# Side-chain replacements in a nanobody against a barstar domain-containing protein

The target is a barstar (barnase inhibitor) domain-containing protein from Bacteroidota.

Target sequence: MWSDSLYYLNIFHDEELSVHHNTTELIDFLKTIPELKQTGNFTFSNSSQFSIAIDLILLYTRHLNSWNDNDTDQSKTNLIAIVCTKDNLENFERLKRIFIKIAAFVNWKLEDEHTDDGIENYIIWSPG

Starting nanobody, numbered sequentially rather than by an antibody scheme: EVQLVESGGGLVQAGGSLRLSCVASGISSLGASTAWYRQPPGNERDWVATIFRDLTLYADSVKGRFTVSRDNAKNTLYLQMNSLEPEDTATYYCWDASHQIWGQGTLVTVSS

The predicted pose of the binder on its target:
């Protein structure tokens, strides 16, 4: 169920989740992003330097939803799931720049599960 | 004003159970990313459990003993704590990552 106050975003290669990236390399890359801070083994949140709320989790799963404890893996990641706060257009552009950087690093697409206009599974950005 | 208020803490014997509640006010619903943390006396705040969208995650130290859940109709996050140990003694806080707010905490003391 989507909230009117939150974006629900995903970064993945294809809907079959058939392509993975090394989790350790991805974590190392995420640590270089000043707007993010690691909060758990597979989780990141916004750092104190960034006022827009972000929660991000690294998953290795067969499904774009309906996840459980077994859907994390120390070596393989095929889905990056994101929740962040809706505010204004300027702040959404700031969020997009962060997430496109991540999507470009793994060479995967960035998806909005449900846009403000009611479009489901909208691709915000994809590699060339 | 947005506030989170924890309740349900208290003194309990080792092996016992407690259910903590965290009620949100000033917002229409808890965010999709909410968590429980705890701060043992004299120590840093440690992560306990998270609900992220439709996923629940637990710290290794509480897996199988604690269950996090939420009731959207009541705007409430719960932590069911079973098989409590003295090491679980702490002030427990709820956290709504989506709104960037902490609760005030509820003290749990587990006596041997």
């Amino acid at each position: 169920m989507w909230s009117d106050s939150l974006y629900y975003l995903n970064i993945f290669h294809d809907e079959e989740l058939s392509v993975h990236h090394n989790t350790t390399e991805l974590i190392d890359f995420l640590k270089t992003i000043p707007e993010l801070k690691q909060t758990g083994n597979f989780t990141f949140s916004n750092s104190s330097q960034f006022s827009i709320a972000i929660d991000l989790i690294l998953l290795y799963t067969r499904h774009l939803n309906s996840w459980n404890d077994n859907d994390t893996d120390q070596s393989k990641t095929n889905l990056i799931a994101i929740v962040c706060t809706k505010d204004n257009l300027e702040n959404f552009e700031r969020l997009k720049r962060i997430f496109i950087k991540i999507a470009a690093f793994v060479n995967w697409k960035l998806e909005d599960e449900h846009t403000d206009d009611g479009i489901e599974n909208y691709i915000i950005w994809s590699p060339g | 004003e947005v506030q989170l208020v924890e309740s349900g803490g208290g003194l309990v014997q080792a092996g016992g159970s407690l259910r903590l509640s965290c009620v949100a006010s000033g917002i229409s619903s808890l965010g999709a990313s909410t968590a429980w943390y705890r701060q043992p006396p004299g120590n840093e705040r440690d992560w306990v459990a998270t609900i992220f969208r439709d996923l629940t995650l637990y710290a290794d130290s509480v897996k199988g003993r604690f269950t996090v859940s939420r009731d959207n109709a009541k705007n409430t996050l719960y932590l069911q704590m079973n098989s409590l140990e003295p090491e679980d003694t702490a002030t427990y806080y709820c956290w709504d990552a989506s709104h960037q707010i902490w609760g005030q905490g509820t003290l749990v003391t587990v006596s041997s």

All structures and effects on binding described here are computed, not measured.

## p.Phe52Leu and p.Arg53His

Replacing these CDR2 neighbours in the starting design, which is the initial template, is predicted to diminish binding. Phe52 lies against target Asp55, Ile57, Trp67, Ala81, Ile82 and Val83. Arg53 touches target Tyr8, Trp67 and Val83, hydrogen-bonds to Asn10 and the Leu9 and Ile82 backbones, and forms a salt bridge with Glu113. Both new side chains are shorter, and the variant cannot be placed reliably.

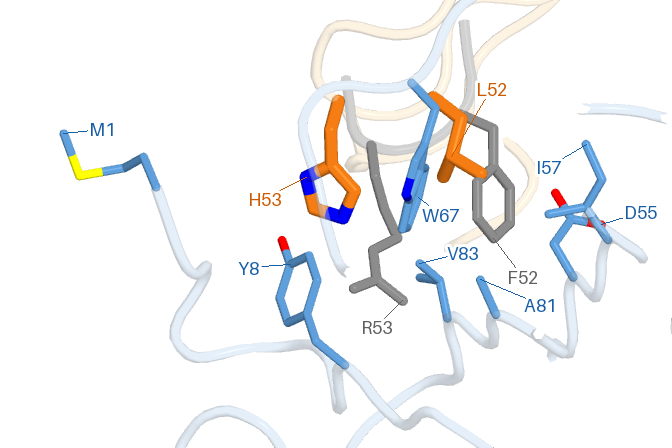
Replacements p.Phe52Leu and p.Arg53His overlaid on the template pose near target Tyr8, Trp67 and Val83, with old side chains gray, new ones orange and target residues blue. The close-ups each come from a single predicted structure, whose polar contacts are dashed; the description keeps to bonds found in a majority of the models.

## p.Arg53Ser and p.Leu57Phe

Diminished binding is predicted for this CDR2 pair. Serine lacks the reach and charge that link Arg53 to target Glu113, while phenylalanine enlarges a residue that only grazes target Thr43, Ile57 and Asp69. The pose is uncertain, and either replacement could be responsible.

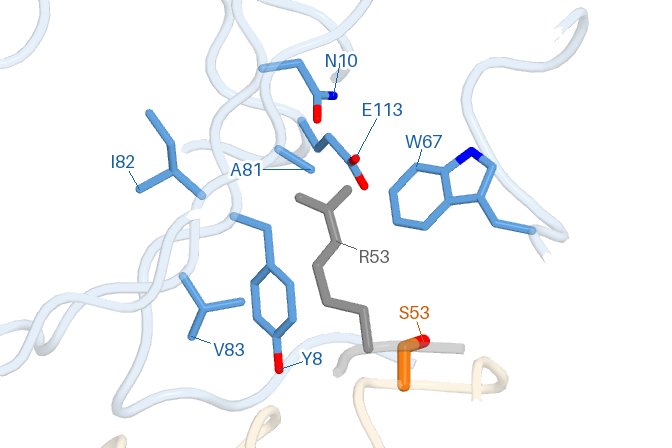
Replacement p.Arg53Ser overlaid on the template pose near target Tyr8, Asn10 and Glu113.

## p.Ala32Pro

This CDR1 replacement is predicted to boost binding. Alanine touches only target Val83, whereas proline also reaches Leu6 and Tyr8. Its nonpolar ring plausibly suits these hydrophobic strand residues and may stiffen the binder loop. The variant becomes the template.

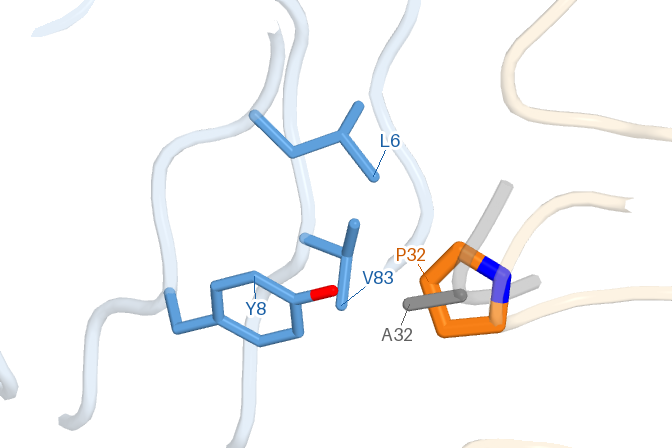
Replacement p.Ala32Pro with target Leu6, Tyr8 and Val83.

## p.Phe52Leu and p.Tyr58Val

Together, these CDR2 replacements are predicted to diminish binding. Phe52 covers a broad patch of the target, while Tyr58 merely brushes target Asp69. Losing the Phe52 ring seems the likelier cause, but no dependable pose emerges and the effects are not separated.

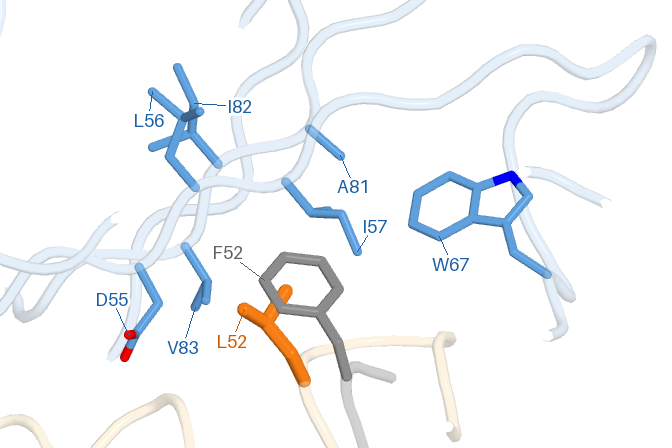
Replacement p.Phe52Leu with target Ile57, Trp67 and Val83.

## p.Gln100Lys

Lysine at this CDR3 position is predicted to diminish binding sharply. Gln100 rests against Ala53 in a target loop, and the replacement trades its neutral amide for a positive charge. That modest contact does not explain why the variant lacks a credible pose.

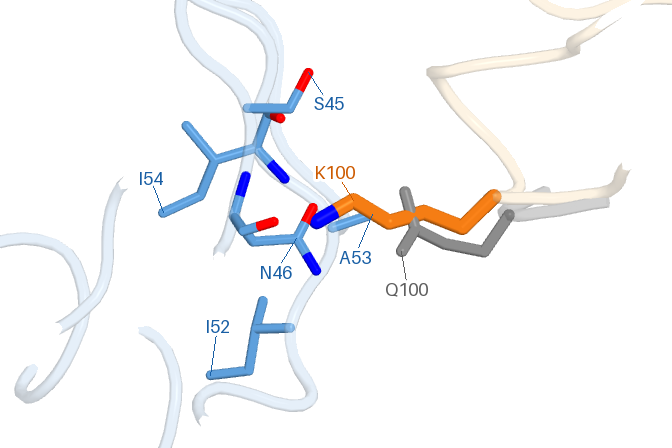
Replacement p.Gln100Lys overlaid on the template pose near target Asn46 and Ala53.

## p.Asp54Thr

Predicted binding is essentially unchanged by this CDR2 replacement. Asp54 skims target Met1, Asn65, Ser66 and Trp67, and threonine makes a hydrogen bond to the Trp67 backbone. The bond brings no evident benefit, perhaps because it competes with water, and the template is retained.

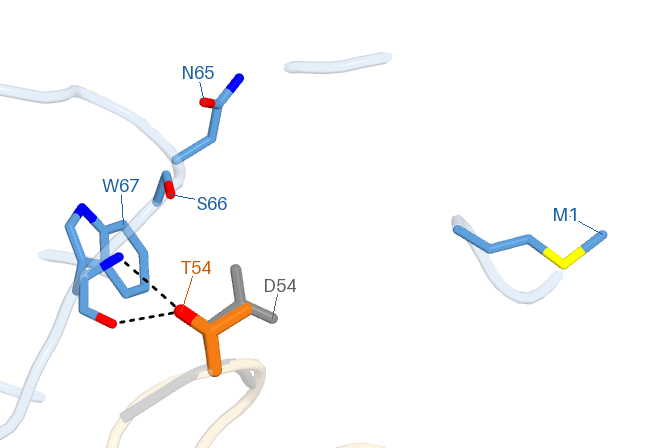
Replacement p.Asp54Thr with target Asn65, Ser66 and Trp67.

## p.Leu57Tyr and p.Ser98Leu

This pair is predicted to diminish binding greatly. In the template, CDR2 Leu57 meets target Ile57 and CDR3 Ser98 meets target Leu6. Both replacements add bulk at existing contacts, so crowding is possible, although the modelled complex is too uncertain to show it.

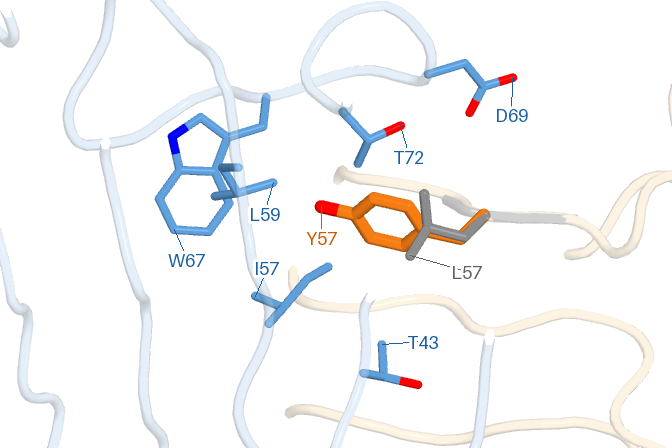
Replacement p.Leu57Tyr overlaid on the template pose near target Thr43, Ile57 and Asp69.

## p.Phe52Leu

On its own, this replacement is predicted to diminish binding severely. Leucine remains hydrophobic but lacks the flat ring that spans target Ile57, Trp67 and Val83, and the variant has no well-defined pose. Hydrophobicity alone therefore appears insufficient, with size and shape also mattering.

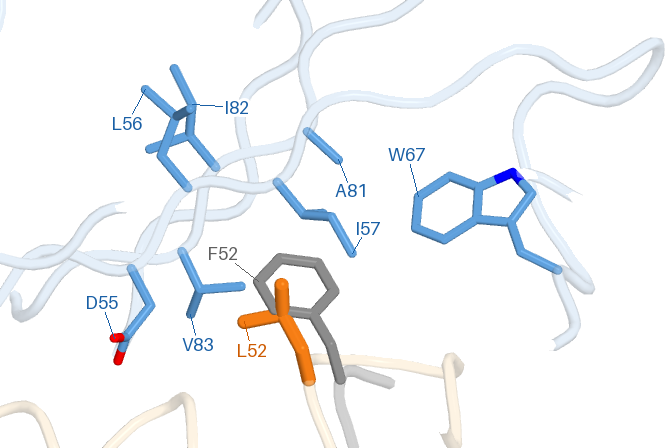
Replacement p.Phe52Leu with target Asp55, Ile57, Trp67 and Val83.

## p.Ser28Thr and p.Ala97Leu

These replacements, in CDR1 and CDR3 respectively, are predicted to boost binding greatly. Neither residue at position 28 contacts the target consistently. Ala97 hardly reaches target Ala53 and Asp55, whereas leucine settles against both and against Ile54 and Cys84, apparently filling spare space.

Binder Gln100 gains a hydrogen bond to the target Ala53 backbone and a contact with Thr85. The binder Thr56 backbone bonds to target Asp69, while binder Ser33 stops packing against target Asp55. Leu97 is the likelier contributor, though it is not tested alone. Both replacements enter the template.

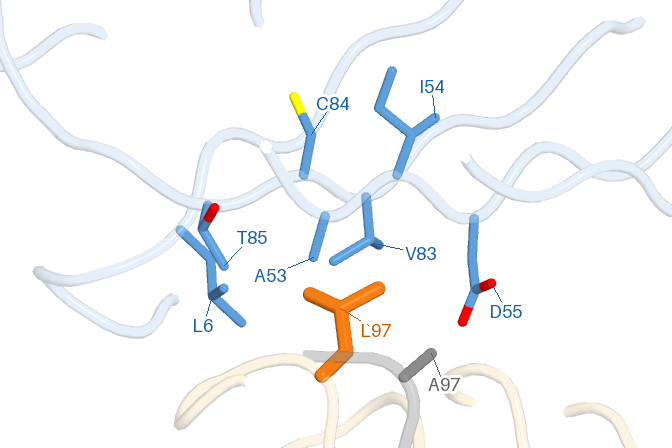
Replacement p.Ala97Leu with target Ala53, Ile54, Asp55 and Cys84.

## p.Gln100Arg

Arginine here is predicted to diminish binding markedly. It preserves the contacts with target Ala53 and Thr85 but loses glutamine's hydrogen bond to the Ala53 backbone. That loss may matter in this template, and a new contact between binder Leu55 and target Ile57 does not compensate.

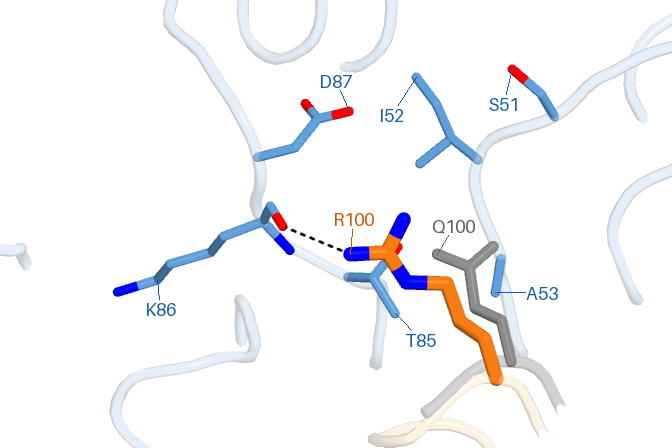
Replacement p.Gln100Arg with target Ala53, Thr85 and Asp87.

## p.Phe52Leu and p.Leu97Asn

The prediction for this pair is greatly diminished binding. Leu52 keeps part of the phenylalanine footprint but misses target Ala81 and Ile82. Asn97 exchanges leucine's packing for a hydrogen bond to the target Ile54 backbone. Binder Gln100 loses its Ala53 bond and Thr85 contact, bonding to target Asn46 instead. The new polar contacts seem poor substitutes for buried nonpolar surface.

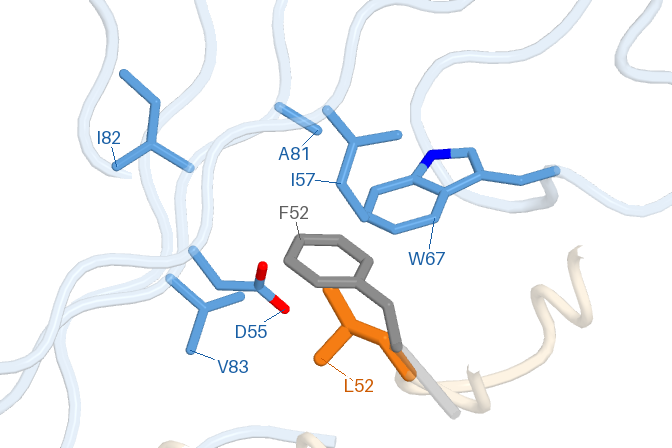
Replacement p.Phe52Leu with target Trp67, Ala81 and Ile82.

## p.Phe52Tyr and p.Gln100Leu

Combined, these replacements are predicted to diminish binding strongly. Tyr52 gains target Tyr8 but loses Asp55, Ala81 and Ile82, and binder Arg53 comes away from target Trp67 and Val83. The added hydroxyl may displace the ring. Leu100, whose side chain cannot hydrogen-bond, retains only target Thr85.

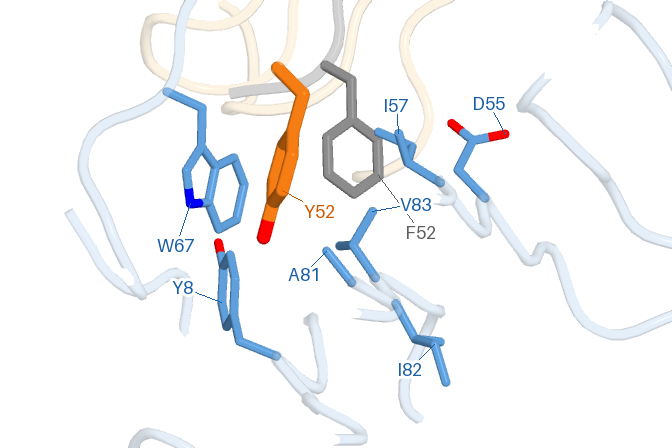
Replacement p.Phe52Tyr with target Tyr8, Trp67 and Val83.

## p.Asp54Ser and p.Gln100Leu

This variant is predicted to diminish binding substantially. Ser54 bonds to the target Trp67 backbone, as threonine does without benefit. Leu100 again keeps target Thr85 while losing both the packing and the hydrogen bond at Ala53, which makes it the more probable cause.

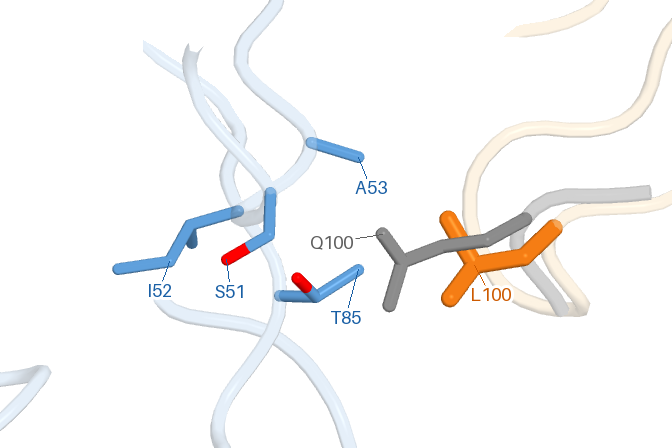
Replacement p.Gln100Leu with target Ala53 and Thr85.

## p.Asp54Gly and p.Gln100Arg

These two replacements are predicted to boost binding, and both are carried into the template. Gly54 has no persistent target contact, Arg100 touches target Ala53 and Thr85 without glutamine's hydrogen bond, and the binder Thr56 backbone loses its bond to target Asp69. The contacts do not explain the gain.

Because p.Gln100Arg alone is unfavorable in the same template, Gly54 makes the difference when arginine is present. It may ease the CDR2 turn or remove an unhelpful charge, but it is not examined without Arg100.

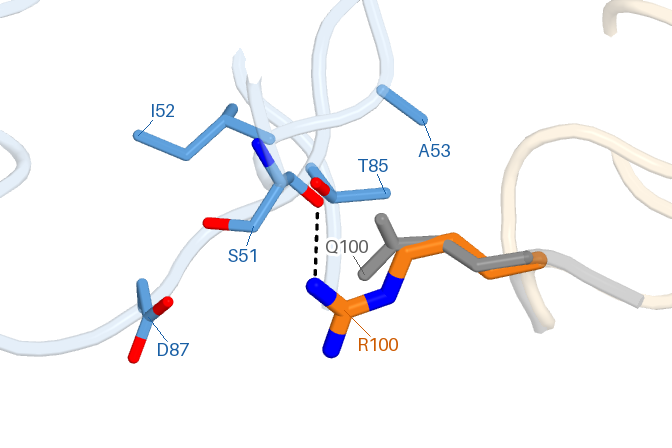
Replacement p.Gln100Arg with target Ser51, Ala53 and Thr85.

## p.Arg53Ser

Taken singly, this replacement is predicted to diminish binding severely. Arg53 lays its long side chain against target Tyr8, Trp67 and Val83 and pairs its charge with Glu113. Serine is too short for that packing and cannot form the salt bridge, which probably explains why no convincing pose remains.

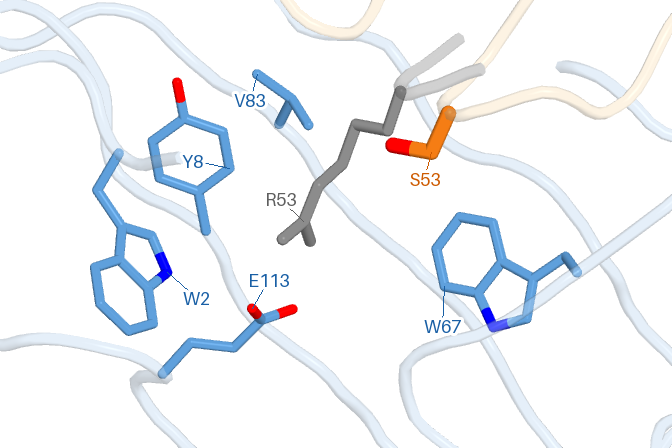
Replacement p.Arg53Ser with target Tyr8, Trp67, Val83 and Glu113.

## p.Leu55Glu and p.Leu57Ile

Greatly diminished binding is predicted for these CDR2 replacements. Leu55 lies against target Trp67 and Asn68, and Leu57 against target Ile57. Glutamate brings charge to a greasy contact, while isoleucine moves a branch closer to the backbone. Either could be disruptive, and the pose is unresolved.

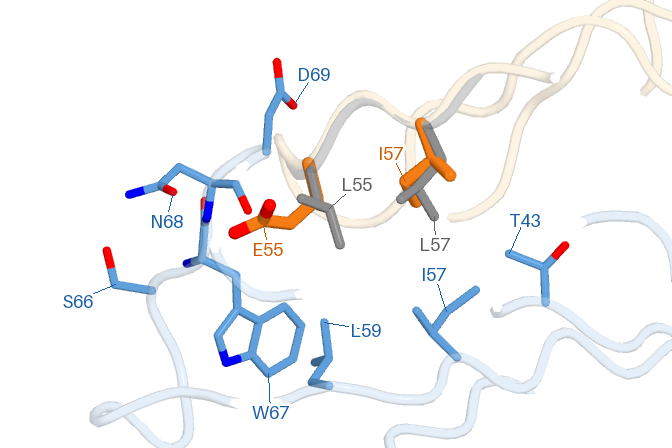
Replacements p.Leu55Glu and p.Leu57Ile overlaid on the template pose near target Ile57, Trp67 and Asn68.

## p.Phe52Tyr

Tyrosine alone is predicted to diminish binding sharply. It adds only a hydroxyl to the ring that lies against target Ile57, Trp67, Ala81, Ile82 and Val83, yet the variant cannot be positioned with confidence. This largely nonpolar site may offer neither room nor a partner for that group.

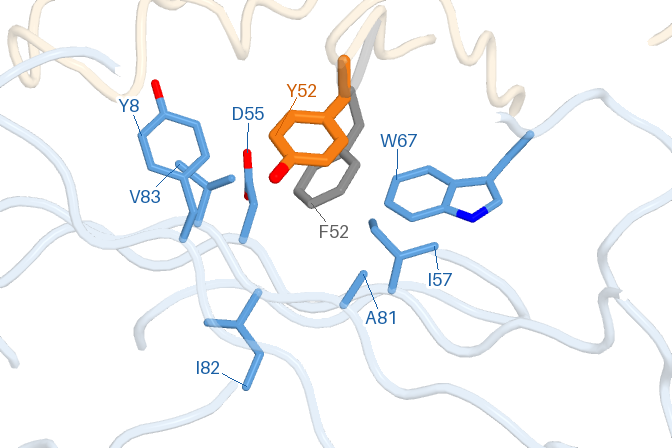
Replacement p.Phe52Tyr overlaid on the template pose near target Trp67, Ala81 and Val83.

## p.Phe52Glu and p.Arg100Thr

This combination is predicted to diminish binding greatly. Glu52 packs only against target Ile57 and sits near target Asp55, where like charges should repel. Thr100 scarcely reaches target Ala53 and Thr85. Binder Ser33 also loses a hydrogen bond to target Asp55, and binder Arg53 and Leu97 lose target Val83 and Ile54, respectively. Scattered new contacts do not make up the deficit.

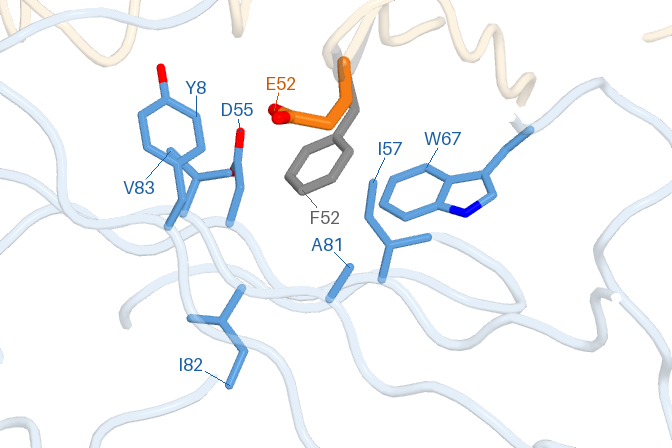
Replacement p.Phe52Glu with target Asp55, Ile57 and Trp67.

## p.Arg100Lys

This replacement leaves predicted binding about the same, so the template keeps arginine. Lysine preserves the positive charge and the contacts with target Ala53 and Thr85, adding a hydrogen bond to the Ser51 backbone. Its poor showing against glutamine in an earlier template suggests that this position depends on its surroundings.

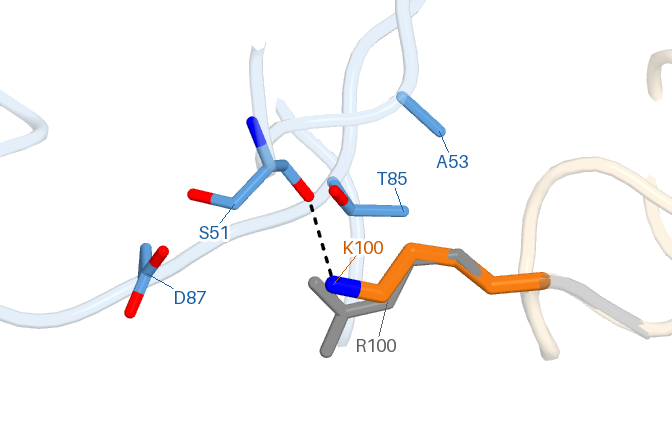
Replacement p.Arg100Lys with target Ser51, Ala53 and Thr85.

## Final design and target preferences

The best design carries p.Ser28Thr, p.Ala32Pro, p.Asp54Gly, p.Ala97Leu and p.Gln100Arg. It has a confidently modelled interface and is predicted to bind far better than the starting nanobody.

Final sequence: EVQLVESGGGLVQAGGSLRLSCVASGITSLGPSTAWYRQPPGNERDWVATIFRGLTLYADSVKGRFTVSRDNAKNTLYLQMNSLEPEDTATYYCWDLSHRIWGQGTLVTVSS

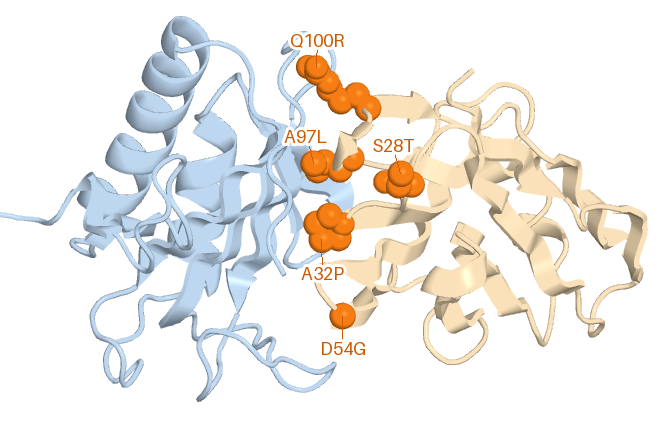
The final complex, with the target pale blue, the binder pale orange and side chains that differ from the start as orange spheres.

The predictions favor a CDR2 anchor of Phe52 on the target patch around Ile57, Trp67 and Val83, with Arg53 reaching target Glu113. They also favor nonpolar packing by Pro32 against target Leu6 and Tyr8, and probably by Leu97 against target Ala53, Ile54, Asp55 and Cys84. Binder Leu55, Leu57 and Ser98 appear worth keeping, although each is replaced only in pairs. Untested supporting contacts include hydrogen bonds from binder Ser33, Thr56 and framework Asp60 to target Asp55, Asp69 and Asn41, respectively, and framework Trp47 against target Thr39 and Gly40.

Beside target Ala53 and Thr85, binder position 100 accepts a long basic side chain in the Gly54 template, whereas glutamine is preferred with Asp54. The predictions argue against shrinking Phe52 or making it polar, shortening Arg53, placing an acid near target Asp55, and trading hydrophobic packing for an isolated hydrogen bond.